The target is an MPN domain-containing protein from Reichenbachiella.

Target sequence: MSKKVIVDHEILASMHRHALADFPNECVGFFFGESAGEAKKVTEYTPLENSKVGDQRRRFEVDPKDYMAAEKYAIESKQELLGVYHSHPKHPAEPSVHDRAQALPFFSYIIASVSETAVQNTRSWQLNEQNEFEEEIITNE

Starting minibinder sequence: MSEIEKEIALLEPQLKTMIKKVELLKIKEGKATDKDIKKRFKKKIRERNKDINKYIKKIEKLKALL

Predicted structure:
């Protein structure tokens, strides 16, 4: 069975607006919801304030404190922290070497490929048992 | 560096991060006063420990090939 990430249309549109607003910088945020078998249903997202400088090019590096706060929020709100979304300005919606180094095996990683004016596509990825990214199917139902 | 050593170098920081997160979850679980919230923390800790154990076993197998 292919793994699915079920994202309500309005939540996905909000992630896209965040990605476009932050262009040419990478945007980043968390998404929350529940897991059932091979599916994750996204019911909430929270944007993170991007670091103001893109000099490092390591824009996907989420501070451990932010991960911890998100996990605590998820538990206290009776949700699961399902993963991280981020954008790739002028690059494919595919994980980079740095994305792989930062990834954790239980999260989904939604990547939006963006230009100055449009989101080109959006794909979701999760590490498999071989510690390699496998694509997940984004659906709205 | 061999391909095995490169893979270990990728996995070890991920494992260290997961261990730190579990330690922090245990602290939060201990401070929680709501019984349902404590139960949710305990469940999450168990799930993360399963992931940690998988990483430990994988790293041990890779090191045995060196």
């Amino acid at each position: 069975m292919s793994k699915k990430v079920i994202v309500d249309h309005e939540i996905l549109a909000s992630m896209h607006r965040h990605a476009l607003a932050d262009f040419p910088n990478e945007c980043v945020g968390f998404f929350f919801g529940e897991s059932a078998g091979e599916a994750k249903k996204v019911t909430e997202y929270t944007p993170l304030e991007n670091s103001k400088v893109g000099d490092q090019r390591r824009r996907f590096e989420v501070d451990p404190k932010d991960y911890m706060a998100a996990e605590k929020y998820a538990i206290e709100s009776k949700q699961e922290l399902l993963g991280v979304y981020h954008s790739h300005p002028k690059h494919p919606a595919e994980p980079s070497v740095h994305d792989r180094a930062q990834a954790l095996p239980f999260f989904s990683y939604i990547i939006a490929s963006v230009s100055e004016t449009a989101v080109q596509n959006t794909r979701s990825w999760q590490l498999n048992e071989q510690n390699e990214f496998e694509e997940e199917i984004i659906t709205n139902e | 560096m061999s391909e095995i050593e490169k893979e270990i170098a990728l996995l070890e920081p991920q494992l260290k991060t997961m261990i730190k997160k579990v330690e922090l979850l245990k602290i939060k679980e201990g401070k929680a006063t709501d019984k349902d919230i404590k139960k949710r923390f305990k469940k999450k800790i168990r799930e993360r420990n399963k992931d940690i154990n998988k990483y430990i076993k994988k790293i041990e197998k890779l090191k045995a090939l060196l």

All structures and outcomes here are a model's predictions, and none has been checked by experiment.

## Variant 1

What does L10V, in the binder's first helix, do to the starting design?

By the model, binding is about as likely as before. Leucine only grazes target R100 and N131, and the smaller valine does the same, so shortening this side chain seems to cost little. Elsewhere, binder L25 gains contact with target E71. The starting design remains the reference, the best design so far.

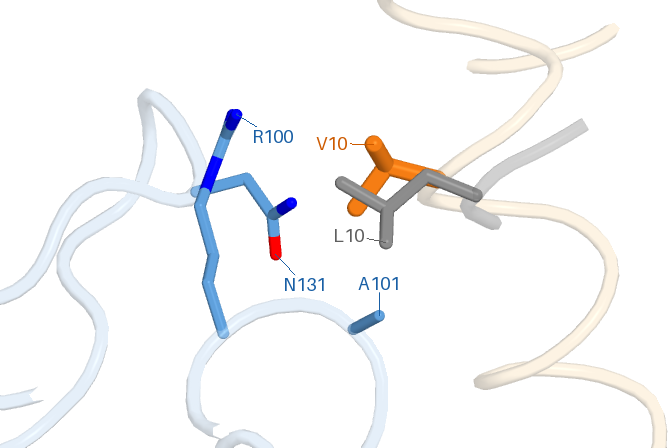
L10V is shown with the old side chain in gray, the new one in orange, and target R100, A101 and N131 in blue. Each close-up shows one of several predicted models, with close polar atoms joined by dashes; the text follows the consensus of the predictions, so the two can differ.

## Variant 2

How does a polar substitution at the same position, L10N, fare?

The model rates it less likely to bind than the reference. It cannot place this variant reliably, so there are no new contacts to compare. Leucine hardly meets the target, which suggests the cost may lie within the binder: asparagine is less hydrophobic and a poorer helix former. L10 stays.

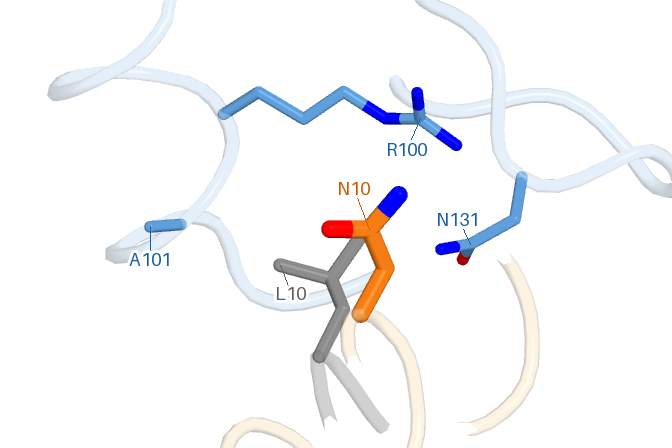
L10N is shown with target R100, A101 and N131.

## Variant 3

What follows from R40V, in the binder's second helix?

Binding becomes much less likely in the model. Arginine lies against target I75 and K78, while the valine variant has no dependable predicted position. The carbon stem of arginine can serve as a nonpolar surface, and a short, branched valine probably lacks the reach to replace it. R40 is kept.

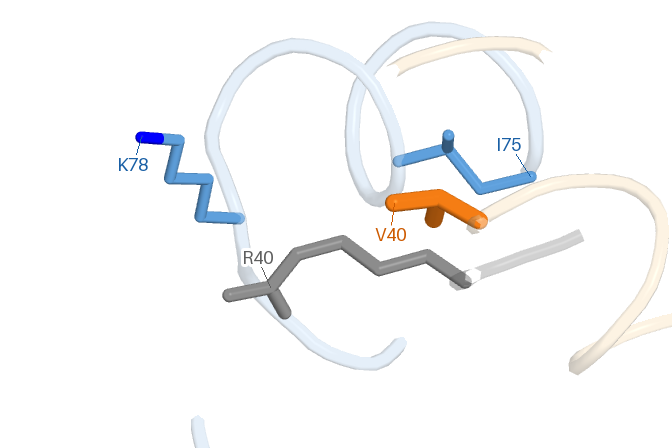
R40V appears with target I75 and K78.

## Variant 4

What is the effect of T17F, which adds an aromatic ring to the first helix?

The predicted likelihood of binding is essentially unchanged. Threonine touches target L104, and phenylalanine reaches P105 and F107 as well. The binder also shifts: its Q14 meets target P105, and its K21 meets target F106 and forms a salt bridge with E71. Meanwhile binder L11, L24 and I37 lose contact with target N131, M68 and E76, respectively. The gains and losses may cancel, and T17F is not carried forward.

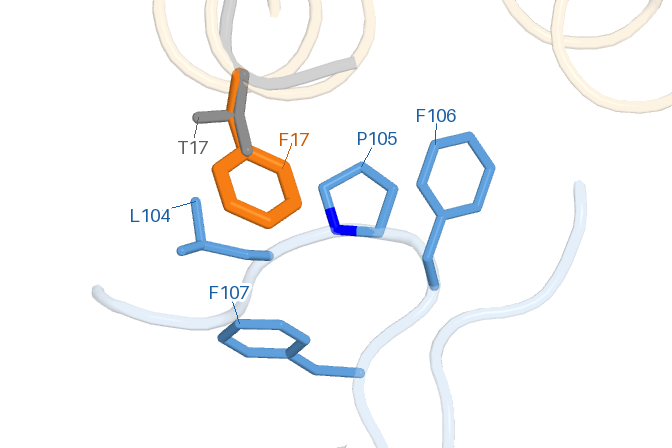
T17F is shown with target L104, P105, F106 and F107, with the old binder overlaid on the new pose.

## Variant 5

What happens when L10D puts a negative charge on the first helix?

This variant is less likely to bind, by the model. Aspartate might seem a partner for target R100, which leucine brushes, but no reliable arrangement emerges to support that pairing. As with asparagine, a short polar side chain may suit this stretch of helix poorly. The reference stands.

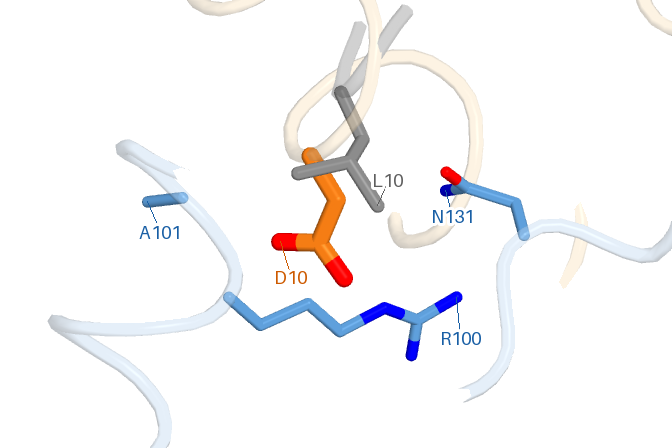
L10D is drawn with target R100, A101 and N131.

## Variant 6

How does F41L, exchanging one hydrophobic side chain for another in the second helix, compare?

The model finds it far less likely to bind. Phenylalanine rests on target I75, in a helix, and with leucine the binder's placement becomes uncertain. Hydrophobicity alone appears insufficient, and the ring's size or flat shape may be what matters. F41 is retained.

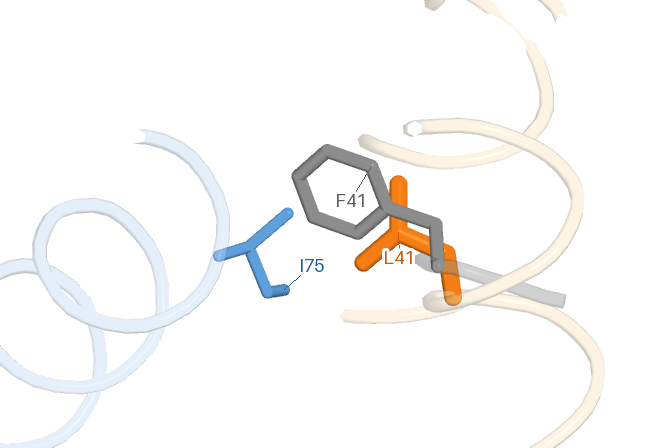
F41L is shown with target I75.

## Variant 7

What does R48Y do, farther along the second helix?

It lowers the modelled likelihood of binding. Arginine forms a salt bridge with target E71 and leans against F106. Tyrosine could in principle meet that ring, but it lacks arginine's charge and flexibility. This explanation is tentative because the variant cannot be positioned with confidence. R48 stays.

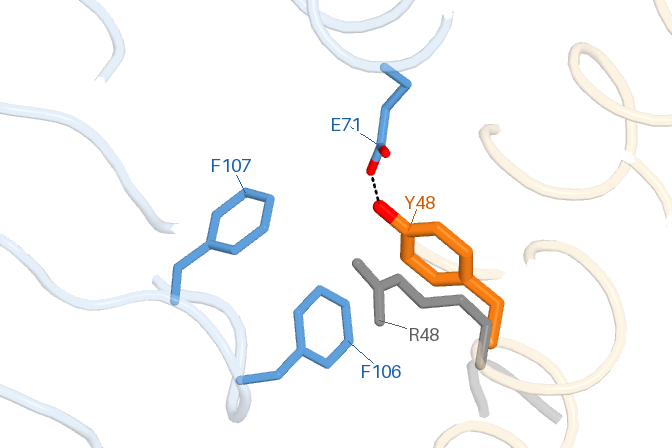
R48Y appears with target E71, F106 and F107.

## Variant 8

How does the design respond to P13K, in the first helix?

It becomes more likely to bind, according to the model. Proline has no consistent contact with the target, whereas lysine rests against target A101. Binder E7 also gains a salt bridge with target R100 and a hydrogen bond to N131. Proline cannot donate a backbone hydrogen bond and tends to distort helices, so its removal may matter as much as the lysine contact. The P13K variant becomes the reference.

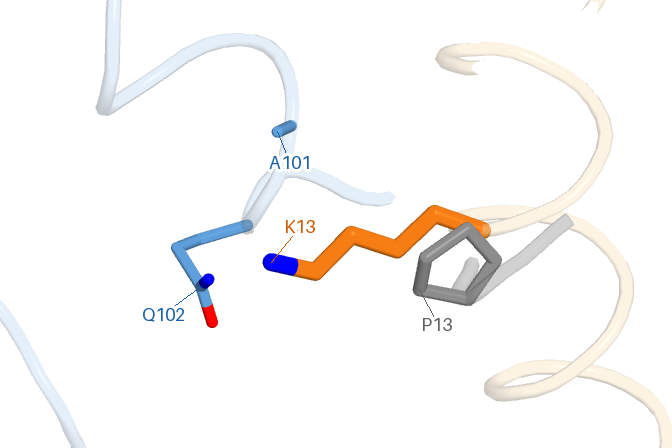
P13K is shown with target A101 and Q102.

## Variant 9

With P13K in place, what comes of K54R in the second helix?

The model sees about the same chance of binding. Lysine only skims target E129, and arginine skims P105 instead, while binder K44 picks up contact with target E71. Keeping the charge at the edge of the interface plausibly changes little. K54R is not adopted.

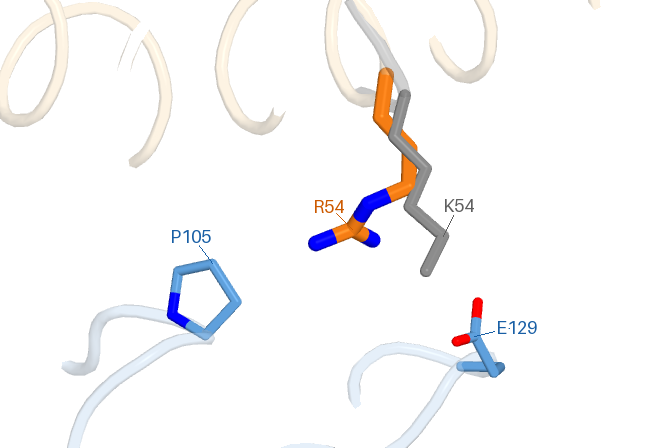
K54R is drawn with target P105 and E129.

## Variant 10

What does L10V do in a reference that carries P13K?

Here it makes binding more likely, by the model. In this reference, leucine sits against target R100 and A101, and valine keeps only the A101 contact. Binder L25 gains contact with target E71, while binder R48 loses its salt bridge to that residue. These contacts do not readily explain the gain, but the contrast with variant 1 shows that a substitution's effect can depend on its neighbors. L10V+P13K is the new reference.

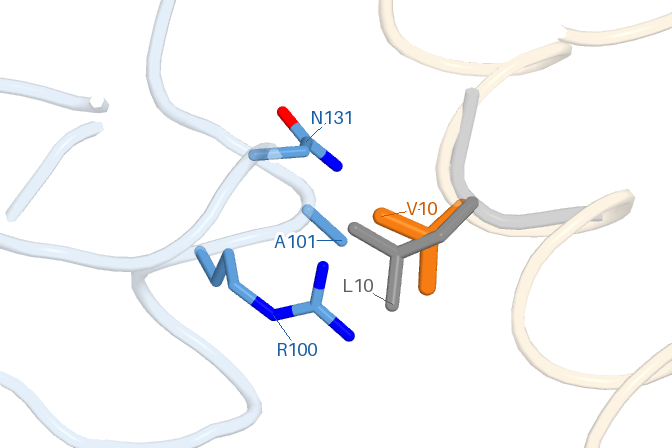
L10V is shown with target R100, A101 and N131.

## Variant 11

What is the result of F41V, in the second helix?

Predicted binding is much less likely. Phenylalanine now spans target K72 and I75, but valine reaches only I75. Binder D36 gains a salt bridge with target K78, binder R40 hydrogen-bonds to that residue's backbone, and binder D51 moves from target F106 to P105. These additions apparently cannot replace the ring's broad surface, a reading that also fits F41L. The reference keeps F41.

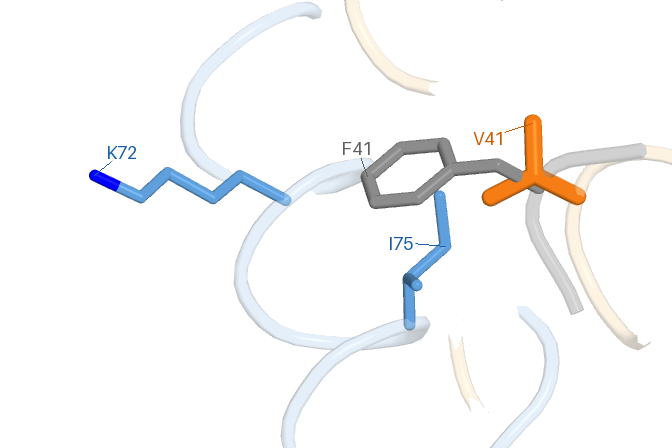
F41V appears with target K72 and I75.

## Variant 12

How does R40M, which puts a flexible, uncharged side chain in the second helix, turn out?

By the model, it is less likely to bind than the reference. Methionine keeps arginine's contacts with target I75 and K78 and removes a positive charge that sits close to that of K78. Binder R48 even regains its salt bridge with target E71. The contacts therefore leave the decline unexplained, though arginine's greater length or polar tip may contribute. R40 remains.

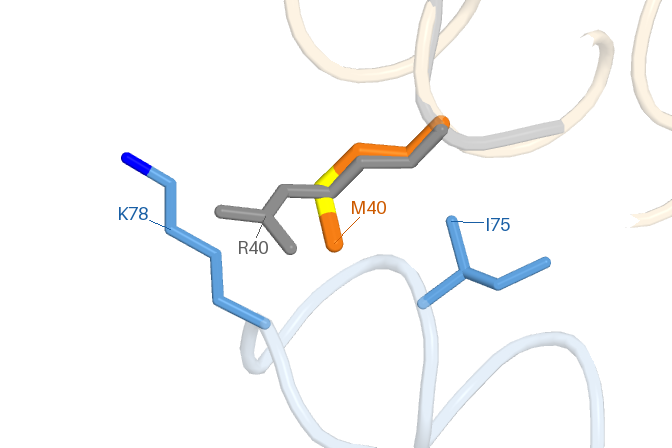
R40M is drawn with target I75 and K78.

## Variant 13

Where does R48F, in the second helix, leave the design?

It leaves it far less likely to bind in the model. In this reference, arginine touches target F106 without bridging to E71, so a lost salt bridge cannot be the whole explanation. The variant yields no trustworthy bound structure. Taken with R48Y, the result suggests that a flexible, charged side chain suits this position better than an aromatic ring. R48 is kept.

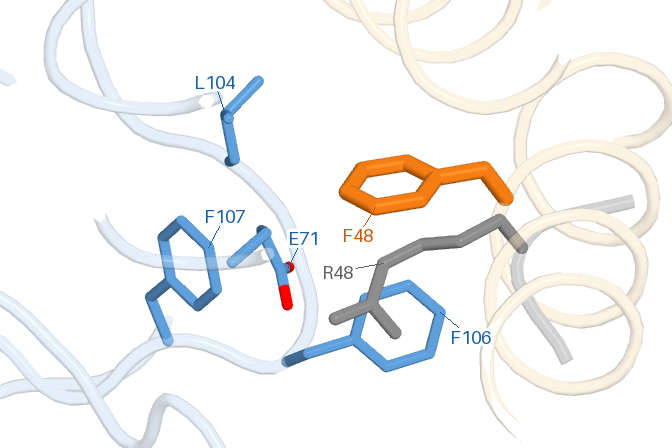
R48F is shown with target E71, L104, F106 and F107.

## Variant 14

What happens when K21T shortens a side chain in the first helix?

The model rates this variant much more likely to bind. Lysine contacts target Y67 and the loop residue L104, whereas threonine sits against Y67 and M68, both on a target helix. Binder T17 now also meets target Y67, and binder L24 reaches target P64 and K65. Binder V10 and M18 lose contact with target A101 and P105, respectively.

A small, uncharged side chain may let the first helix settle more snugly against this largely nonpolar patch. L10V+P13K+K21T becomes the reference.

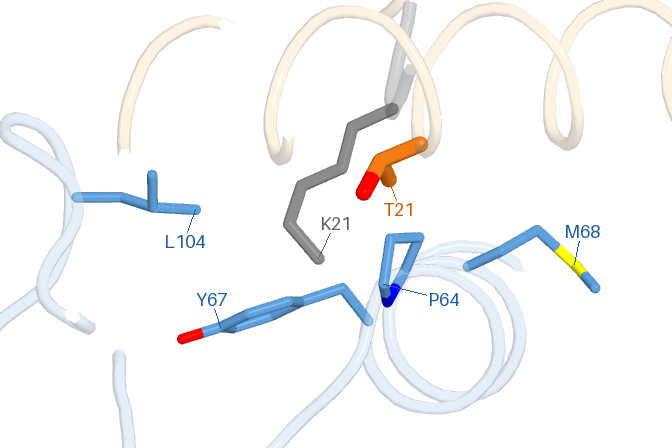
K21T appears with target P64, Y67, M68 and L104.

## Variant 15

What about L25A, which shortens a side chain one helical turn farther on?

The modelled chance of binding falls. Leucine touches target M68 and E71, and alanine retains only M68. Elsewhere, binder M18 regains target P105, binder T21 meets target P64, and binder K44 forms a salt bridge with target E71. Leucine probably fills space that these new contacts do not make up for, and L25 stays.

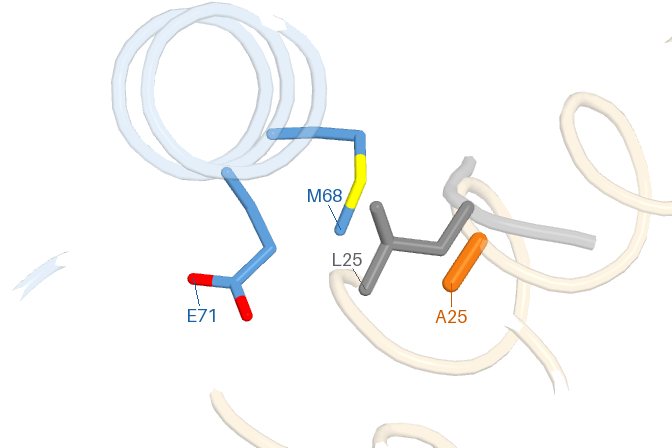
L25A is drawn with target M68 and E71.

## Variant 16

How does R40Y, in the second helix, compare with the reference?

It is much less likely to bind, the model predicts. Arginine lies along target I75 and K78, while tyrosine holds only I75. A rigid ring may follow this surface poorly. That fits the other substitutions here, since flexible methionine brings a milder decline than either tyrosine or valine, although each faces a different reference. R40 is retained.

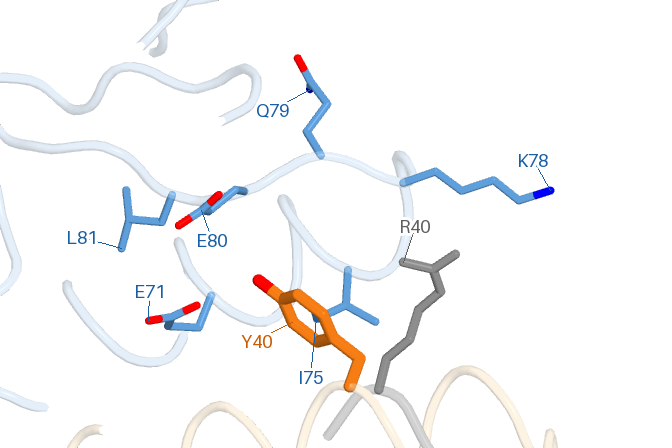
R40Y is shown with target E71, I75, K78 and neighboring residues.

## The resulting design

The best design overall is L10V+P13K+K21T, which the model rates far more likely to bind than the start, with a confidently predicted interface.

Final sequence: MSEIEKEIAVLEKQLKTMIKTVELLKIKEGKATDKDIKKRFKKKIRERNKDINKYIKKIEKLKALL

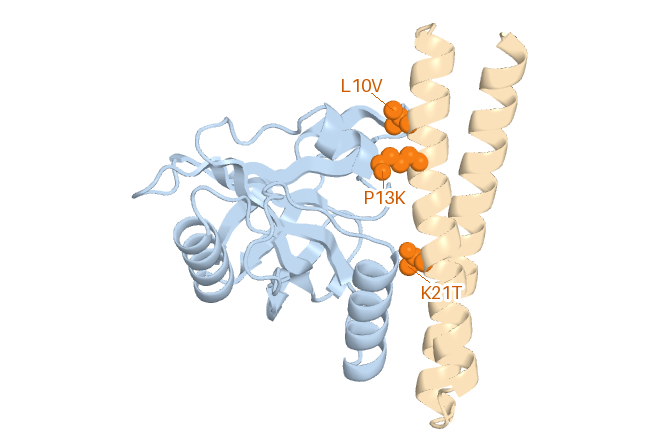
The whole final complex has the target in pale blue and the binder in pale orange, with the side chains changed by L10V+P13K+K21T as orange spheres.

## What this target wants

The predictions favor a binder whose two helices cover the target's helical surface from P64 to E76 and its L104–F106 loop. On the binder's first helix, T17, M18, T21, L24 and L25 make largely nonpolar contacts. Small, uncharged threonine is strongly preferred to lysine at 21, and leucine is preferred to alanine at 25. Lysine is favored over proline at 13, and with that lysine present, valine is favored over leucine at 10.

On the second helix, the predictions favor long, flexible arginines at 40 and 48 and a broad aromatic ring at 41. Binder R40 and F41 both cover target I75, while binder R48 meets target E71 and F106. Polar contacts complete the modelled interface, from binder E7 and Q14 to target R100 and N131, and from binder Y55 to target N131, though no variant tests these positions directly.

The model disfavors asparagine or aspartate at binder position 10, smaller aliphatic side chains at 41, aromatic rings at 40 or 48, and valine or methionine at 40. Phenylalanine at 17 and arginine at 54 bring no predicted benefit.